The target is a DUF1934 domain-containing protein from unclassified Bacillota.

Target sequence: MEFVTDGRLYFRNGAAYVVYEESGVSGMPSGKTVLKVKDDTVRMRRAGGEVNAELYFERGKRFSSTYDTPYGSMGVEVLTNLVENGLDTETGSGKISINYDVSLEGLAEGKNQLTIDIL

Starting nanobody, numbered sequentially along its chain: QVQLQESGGGLVQAGGSLRLSCAASGRTDSINAMAWFRQTPGKEREFVAAINLSGGKTLYADSVKGRLTISRGNAKNTVSLQMNVLKPDDTAVYYCAALVLNIFPEWDYWGQGTQVTVSS

Folding the sequences together gives this model.
């Protein structure tokens, strides 16, 4: 899946922050996403919608979180296989790549590849 | 993107059975799981059952265990809900939903719903 959106990039205390909003398919807001990228780690937070969540990616690390939804809480777990921070702080452009396993406790498992191209 | 179409709703006497079906169309190759939810007037939509499309693993609300069975249908990206020993409290609009397993997994797609009415 791929989408293109406008966002903001700024740098603070040795980290890059990428902020963007997703448009909902049904016309409802899906929230605002903030990525904090530092070295080869990424923290992702979504807030301002009906689903609020946080994920953390660091190579070889397992991270568990609980999503609060209108339909109850769901346990989420990620296992990060690889994080590549290709962001150039002088140009403000580059590619951030995350390869990870994701599990929704009790239901689904899969592998994800997330690529963020900042132009 | 993804469209969901429910069928099989209707009127049934208490103790009876119904089989609901839902078919997904459009860009369906990203769908990881499908589920049934239900809603009665004046209440929030509640989870009923879900199934993983690849491995067939299921999850049920406690209130429906043993009476309702979710299964994958014969057609690709189709699920069914077999509803047995129906009670008046099962009267609701039943919605099909689809989950895409992306960064923030959510029930992103919803059908229009099908009415189930259980008479006493």
């Amino acid at each position: 899946m791929e989408f293109v959106t406008d966002g903001r990039l700024y740098f603070r205390n040795g980290a890059a922050y990428v902020v963007y909003e997703e448009s909902g398919v049904s016309g409802m807001p899906s929230g605002k996403t903030v990525l904090k990228v530092k070295d080869d780690t990424v923290r992702m937070r979504r807030a301002g919608g009906e689903v609020n969540a946080e994920l953390y990616f660091e190579r070889g690390k397992r991270f568990s979180s609980t999503y609060d939804t209108p339909y109850g809480s769901m346990g989420v777990e990620v296992l990060t296989n690889l994080v590549e921070n290709g962001l150039d702080t002088e140009t403000g452009s580059g590619k951030i790549s995350i390869n990870y396993d994701v599990s929704l406790e009790g239901l689904a498992e899969g592998k994800n590849q997330l690529t963020i191209d900042i132009l | 993107q993804v469209q969901l179409q429910e069928s099989g709703g209707g009127l049934v006497q208490a103790g009876g059975s119904l089989r609901l079906s839902c078919a997904a169309s459009g860009r369906t190759d990203s769908i990881n799981a499908m589920a049934w939810f239900r809603q009665t007037p004046g209440k929030e939509r509640e989870f009923v059952a879900a199934i993983n499309l690849s491995g067939g693993k299921t999850l049920y609300a406690d209130s429906v265990k043993g009476r309702l069975t979710i299964s994958r249908g014969n057609a690709k990206n189709t699920v069914s809900l077999q509803m047995n020993v129906l009670k008046p409290d099962d009267t609701a609009v039943y919605y099909c939903a689809a989950l895409v397993l992306n960064i923030f997994p959510e029930w992103d797609y919803w059908g229009q719903g099908t009415q189930v009415t259980v008479s006493s």

All structures and binding effects here come from computation, not measurement.

What do the swaps N32K in the binder's CDR1 and F104Y and E106L in CDR3 do to the starting template?

Prediction: Affinity is about the same. Residue 32 only grazes the target either way. Y104 gains a hydrogen bond to target T33 but leaves L55 and Y67, while L106 trades a salt bridge with target R46 for nonpolar contact with P29 and Y67. Gains and losses may cancel.

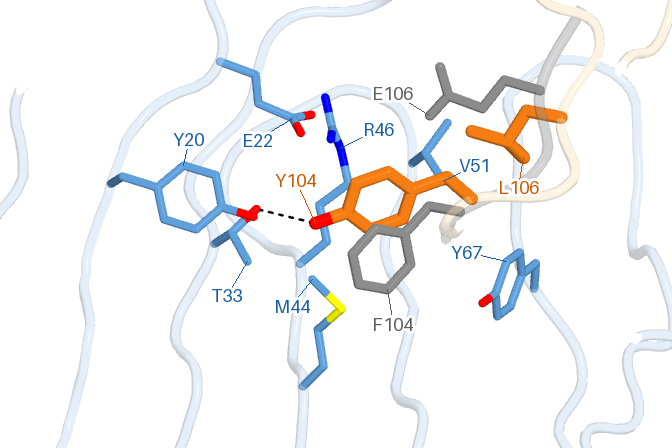
F104Y and E106L near target T33, R46 and Y67, with old side chains gray, new ones orange and target residues blue. In every panel, a dashed line is a polar contact in that particular model; some don't hold up in repeat predictions, and the text doesn't count them.

How does a candidate with L59G in CDR2 and Y109L in CDR3 fare?

Prediction: Affinity is lower, and the binder's placement is uncertain. Binder L59 has no steady target contact and Y109 only brushes target V25, so the contacts do not explain the drop.

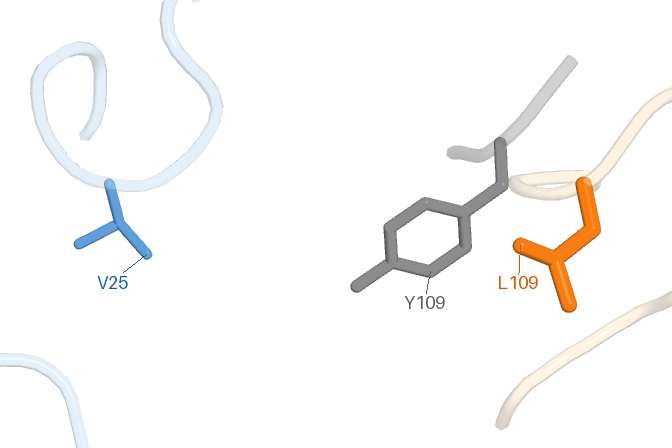
Y109L beside target V25.

What if F104Y is paired with E106P in CDR3?

Prediction: Affinity is higher, and this candidate becomes the template. Y104 hydrogen-bonds to target E22, which phenylalanine cannot do through its side chain, and lies against M28 and R46. P106 gives up the salt bridge to rest on target Y67 and M74. Proline suits that nonpolar surface and may stiffen the loop, though neither swap is tested alone.

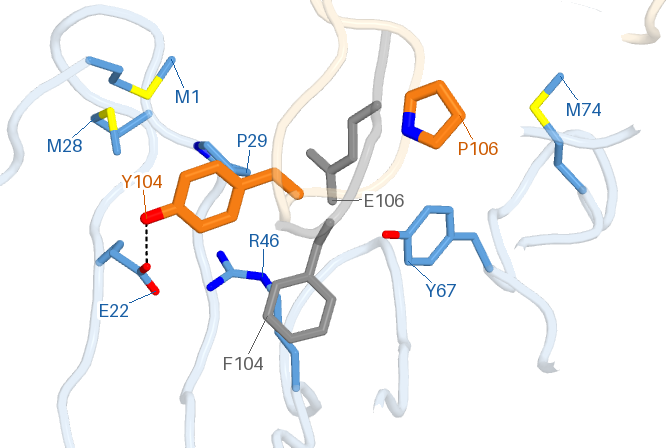
F104Y and E106P among target E22, M28, R46, Y67 and M74.

What follows from N52V in CDR2 with L99W in CDR3?

Prediction: Affinity is far lower, with no reliable binding pose. Binder N52 hydrogen-bonds to the backbone of target L107, a bond valine's side chain cannot make. L99 sits against target L104, where tryptophan may be too bulky.

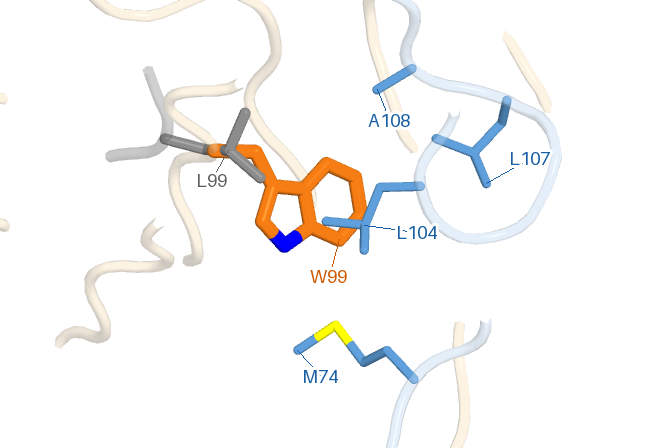
L99W near target M74, L104, L107 and A108.

How do A50V in CDR2 and L99I and P106F in CDR3 compare with the template?

Prediction: They give lower affinity. V50 and I99 still meet target L107 and L104, respectively, while F106 touches V51 in place of M74. The binder shifts, losing the contacts of A33 with target L107 and K57 with G106, along with I103's backbone hydrogen bond to Y67. The altered shapes may unseat it.

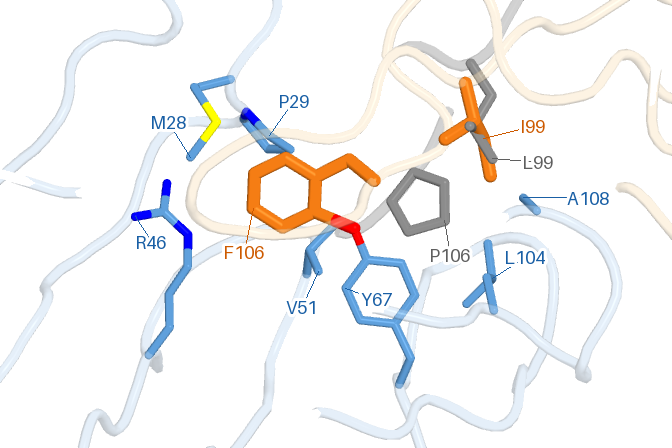
P106F and L99I with target V51, Y67 and L104.

What happens with N52L in CDR2 plus L99F and L101Y in CDR3?

Prediction: Affinity falls a long way, and no dependable pose emerges. Leucine cannot preserve N52's hydrogen bond. Binder L101 nestles among target V102, L104, A108 and E109, and rings at 99 and 101 may crowd this patch.

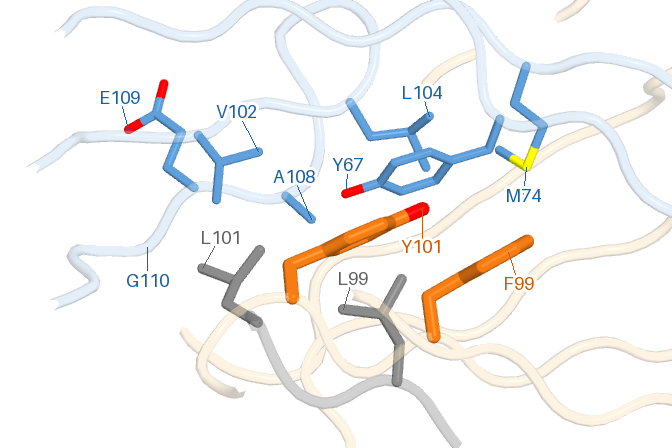
L101Y and L99F around target V102, L104, A108 and E109.

Do K57F in CDR2 and P105R in CDR3 change the picture?

Prediction: Affinity is essentially unchanged, so the template stays. Binder F57 keeps the contact with target G106 and adds L107. R105 stays by target V51 but exchanges Y67 for P29, and binder I103 reaches L55. These added contacts bring no clear net benefit.

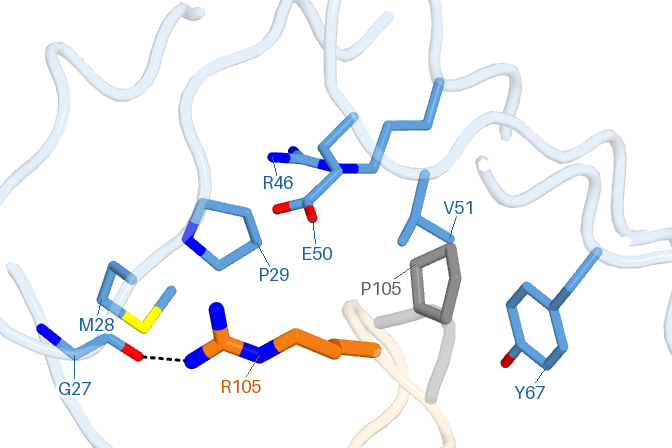
P105R near target P29, V51 and Y67.

Where do K57R and L59F in CDR2, with N102V in CDR3, leave the binder?

Prediction: Its affinity is much lower and its pose unresolved. In this template, binder K57 touches target G106 and L59 touches L107, so larger side chains may disturb the fit on that turn. N102 makes only glancing contacts, which say little about valine's effect.

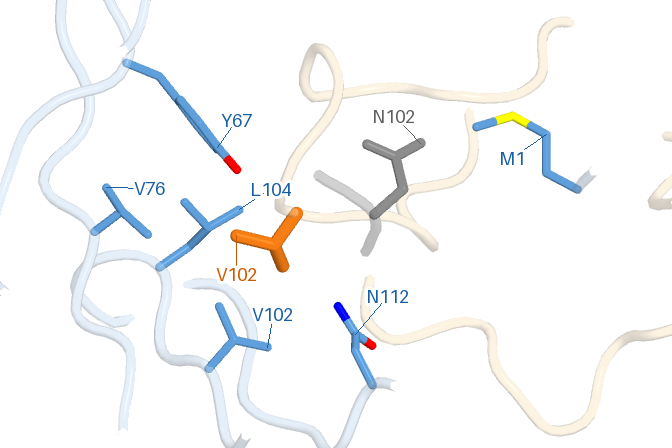
N102V near target M1, Y67 and N112.

What comes of K57H in CDR2 with I103L and P106L in CDR3?

Prediction: Affinity is lower. H57 hardly reaches target G106, while L106 keeps Y67 and M74 and adds L104. Binder L103 moves from target L114 toward M44 and L55, and its backbone hydrogen bond switches from Y67 to R46. That suggests the loop sits differently, even though leucine is as hydrophobic as isoleucine.

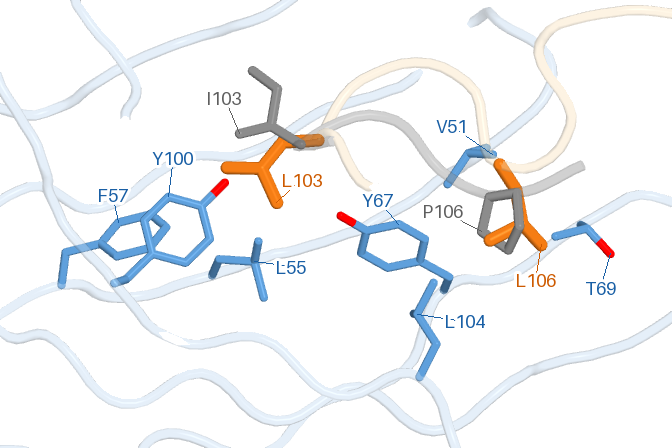
I103L and P106L among target L55, Y67, Y100 and L104.

How does the binder respond to I51D in CDR2 and L101V and P105T in CDR3?

Prediction: Lower affinity results, despite some new contacts elsewhere in CDR3. The shorter V101 keeps target V102 and A108 but loses L104 and E109, and T105 trades Y67 for P29. D51 has no steady target contact, and its charge may be unwelcome at a position that usually faces the nanobody's core.

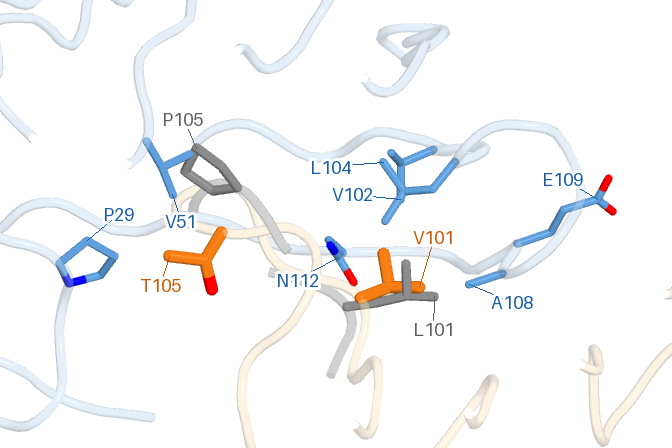
L101V and P105T with target P29, V51, V102 and A108.

What about N52Y in CDR2 together with I103F and P105M in CDR3?

Prediction: Affinity is far lower, and the complex cannot be modelled with confidence. The swaps replace N52's hydrogen-bonding amide and the proline lying on target V51 and Y67. They also put a ring where binder I103 fits against target Y100 and L114. Any of these could contribute.

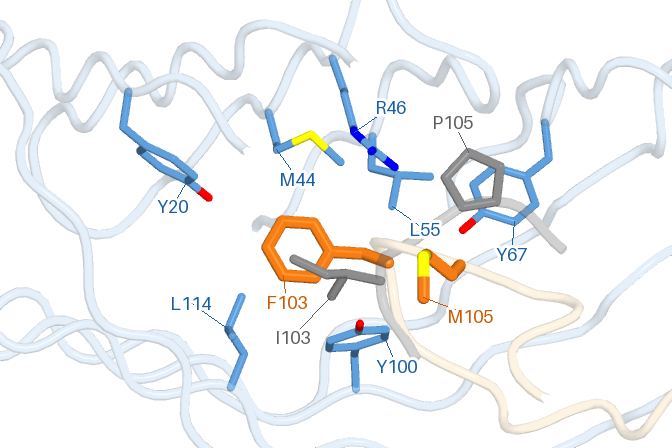
I103F and P105M near target Y67, Y100 and L114.

What is the effect of L101F and I103V, both in CDR3?

Prediction: This pair has much lower affinity and no trustworthy pose. Both positions stay hydrophobic, so shape is the likely issue. Phenylalanine may overfill the space by target V102 and A108, or valine may fall short of Y100 and L114.

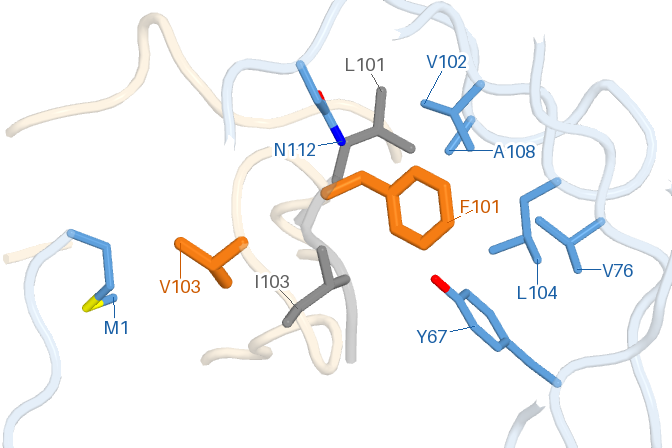
L101F and I103V near target Y67, V102, L104 and A108.

How does N52L in CDR2 behave alongside I103Y in CDR3?

Prediction: Affinity drops steeply, leaving the pose in doubt. The side-chain hydrogen bond to target L107 is again impossible, and tyrosine brings bulk and a hydroxyl to isoleucine's hydrophobic site. Their effects cannot be separated.

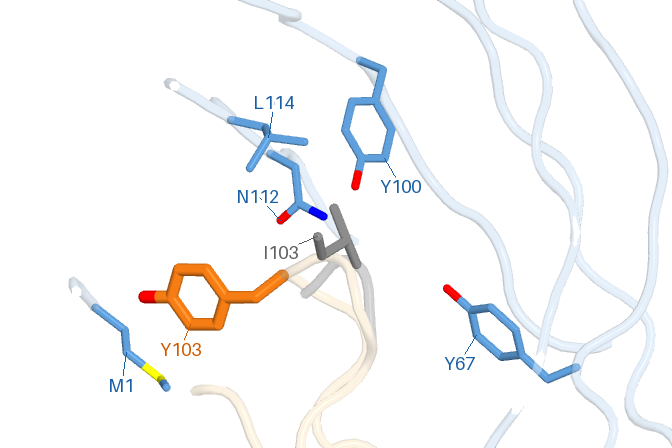
I103Y near target Y67, Y100 and L114.

What if N32K in CDR1 joins K57F in CDR2 and P105R in CDR3?

Prediction: Affinity is higher, making this the new template. K32 rests on target A108, which asparagine only skimmed. Binder F57 covers target G106 and L107, and R105 forms a salt bridge with E22. Binder I103 gains target L55, and Y104 exchanges M28 for F3. K57F and P105R were neutral without N32K, so lysine appears to tip the balance in this setting, though the first candidate carrying it showed no gain.

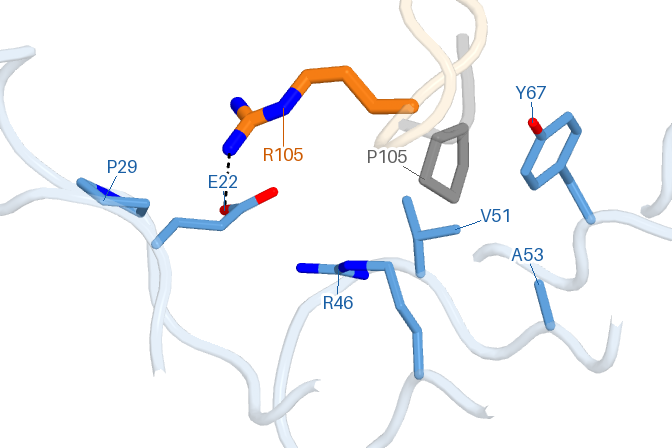
P105R among target E22, P29, R46 and V51.

How do the neighboring CDR3 swaps I103L and Y104W perform?

Prediction: Affinity comes out lower. Binder I103 touches target M44, L55, F57 and Y100 and bonds to Y67 through its backbone, but L103 keeps only Y100. W104 loses tyrosine's hydrogen bond to target Y20 and its contacts with M1, F3 and E22, settling by P29, M44 and Y67. The loop tip seems less well seated.

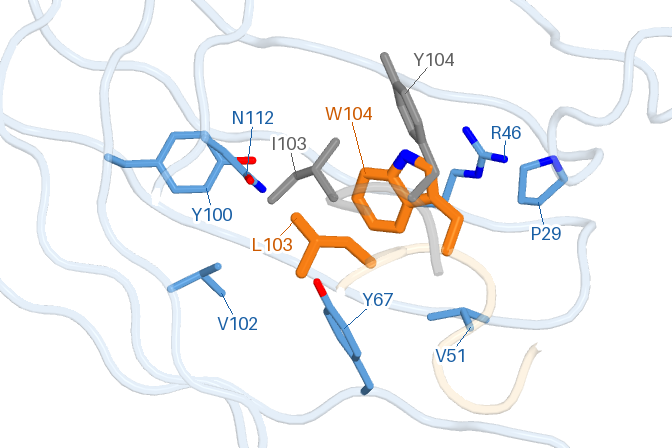
Y104W and I103L with target P29, R46, Y67 and Y100.

What do L59S in CDR2 and I103V and W107A in CDR3 produce?

Prediction: Far lower affinity, with no convincing pose. All three shrink a side chain at the interface. Binder L59 and W107 both lean on target L107, W107 also meets Y71, and I103 fills the hydrophobic site by L55. Lost nonpolar contact is a plausible cause.

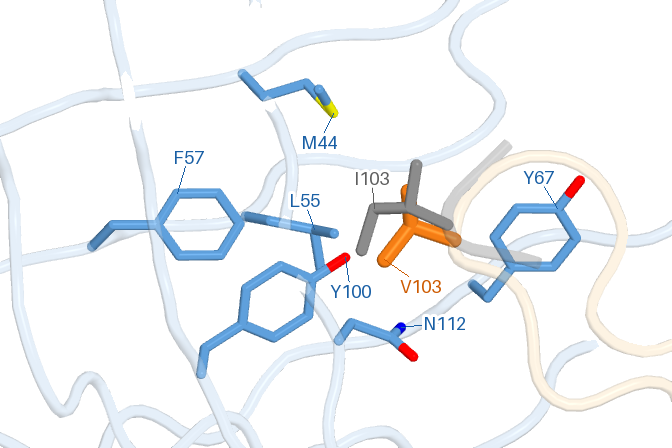
I103V near target M44, L55, F57 and Y100.

What happens when L59W in CDR2 accompanies L101N in CDR3?

Prediction: Affinity is much lower, and the binding geometry is uncertain. Tryptophan may crowd target L107. Asparagine could in principle keep L101's backbone hydrogen bond to target N112, but its polar side chain is a poor chemical match for V102, L104 and A108.

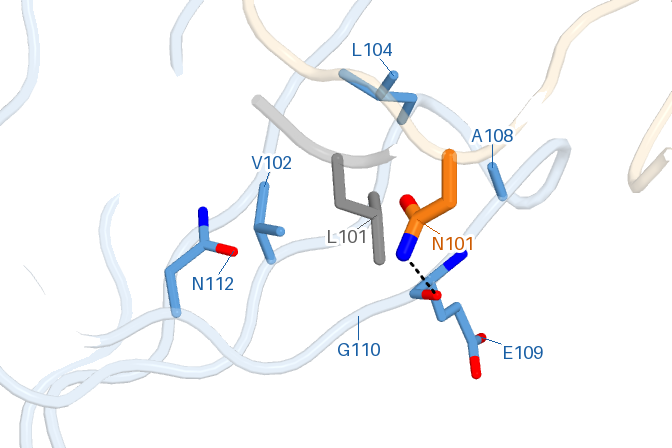
L101N among target V102, L104, A108 and N112.

What difference do G55T in CDR2 and V100T in CDR3 make?

Prediction: They yield higher affinity and become part of the template. T55 has no steady target contact, and T100 only grazes target L104. Nearby, binder N52 gains a hydrogen bond to the backbone of target G106, and L99 gains L107 and A108, while L101 loses L104. The benefit may be indirect, through how the loops sit.

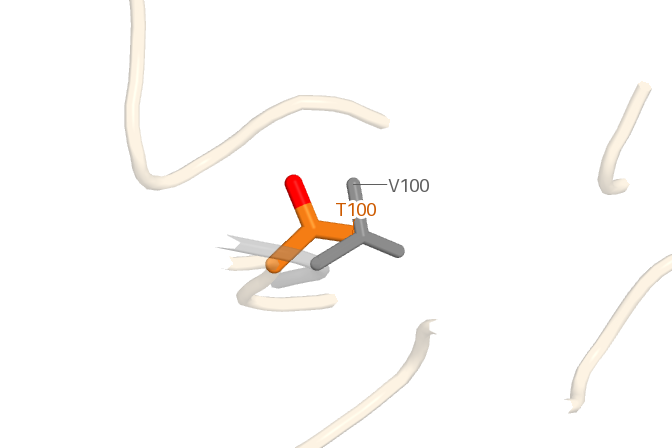
V100T, with no target residue close enough to be drawn.

What results from restoring the starting residues with K32N in CDR1 and R105P in CDR3?

Prediction: Affinity is far lower. N32 still touches target A108, and P105 keeps V51 while trading M28 for P29. Elsewhere, binder L99 loses target L107 and A108 and E44 loses P70, though R45 gains Y71 and L101 regains L104. These modest changes do not fully explain the drop. Losing two positive charges against an acidic target may matter.

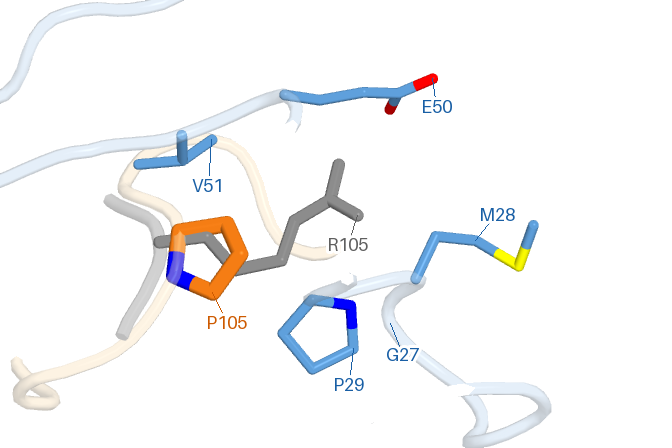
R105P near target M28, P29 and V51.

The best design is the template carrying N32K, G55T, K57F, V100T, F104Y, P105R and E106P. Its predicted affinity is far higher than the starting nanobody's, and its interface is modelled with confidence.

Final sequence: QVQLQESGGGLVQAGGSLRLSCAASGRTDSIKAMAWFRQTPGKEREFVAAINLSTGFTLYADSVKGRLTISRGNAKNTVSLQMNVLKPDDTAVYYCAALTLNIYRPWDYWGQGTQVTVSS

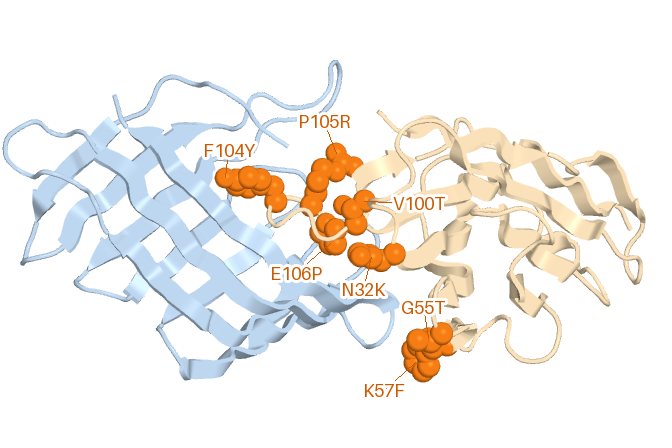
The final complex, with the target pale blue, the binder pale orange and side chains that differ from the start as orange spheres.

The predictions favor a binder whose CDR3 fits closely against the target's strands. Binder I103 occupies the site formed by target M44, L55, F57 and Y100, and L101 lies along V102 and A108 to G110, with their backbones bonding to Y67 and N112, respectively. The favored loop tip has tyrosine at 104 to hydrogen-bond near target Y20 and E22, and proline at 106 against Y67 and M74. Lysine at 32 and arginine at 105 are favored together, although the arginine's salt bridge is absent from the final model. So are the threonines at 55 and 100.

Target L107 is the other focus, surrounded by binder A33, A50, F57, L59, L99 and W107, while N52 hydrogen-bonds to the backbone of target G106 and L107. The framework aromatics F37 and W110 cover target Y71.

The predictions argue against replacing N52 with a hydrophobic residue, or changing the size or branching of L59, L99, L101 or I103. Every candidate that does so has lower predicted affinity, though always with several swaps at once, so no single position can be blamed with certainty.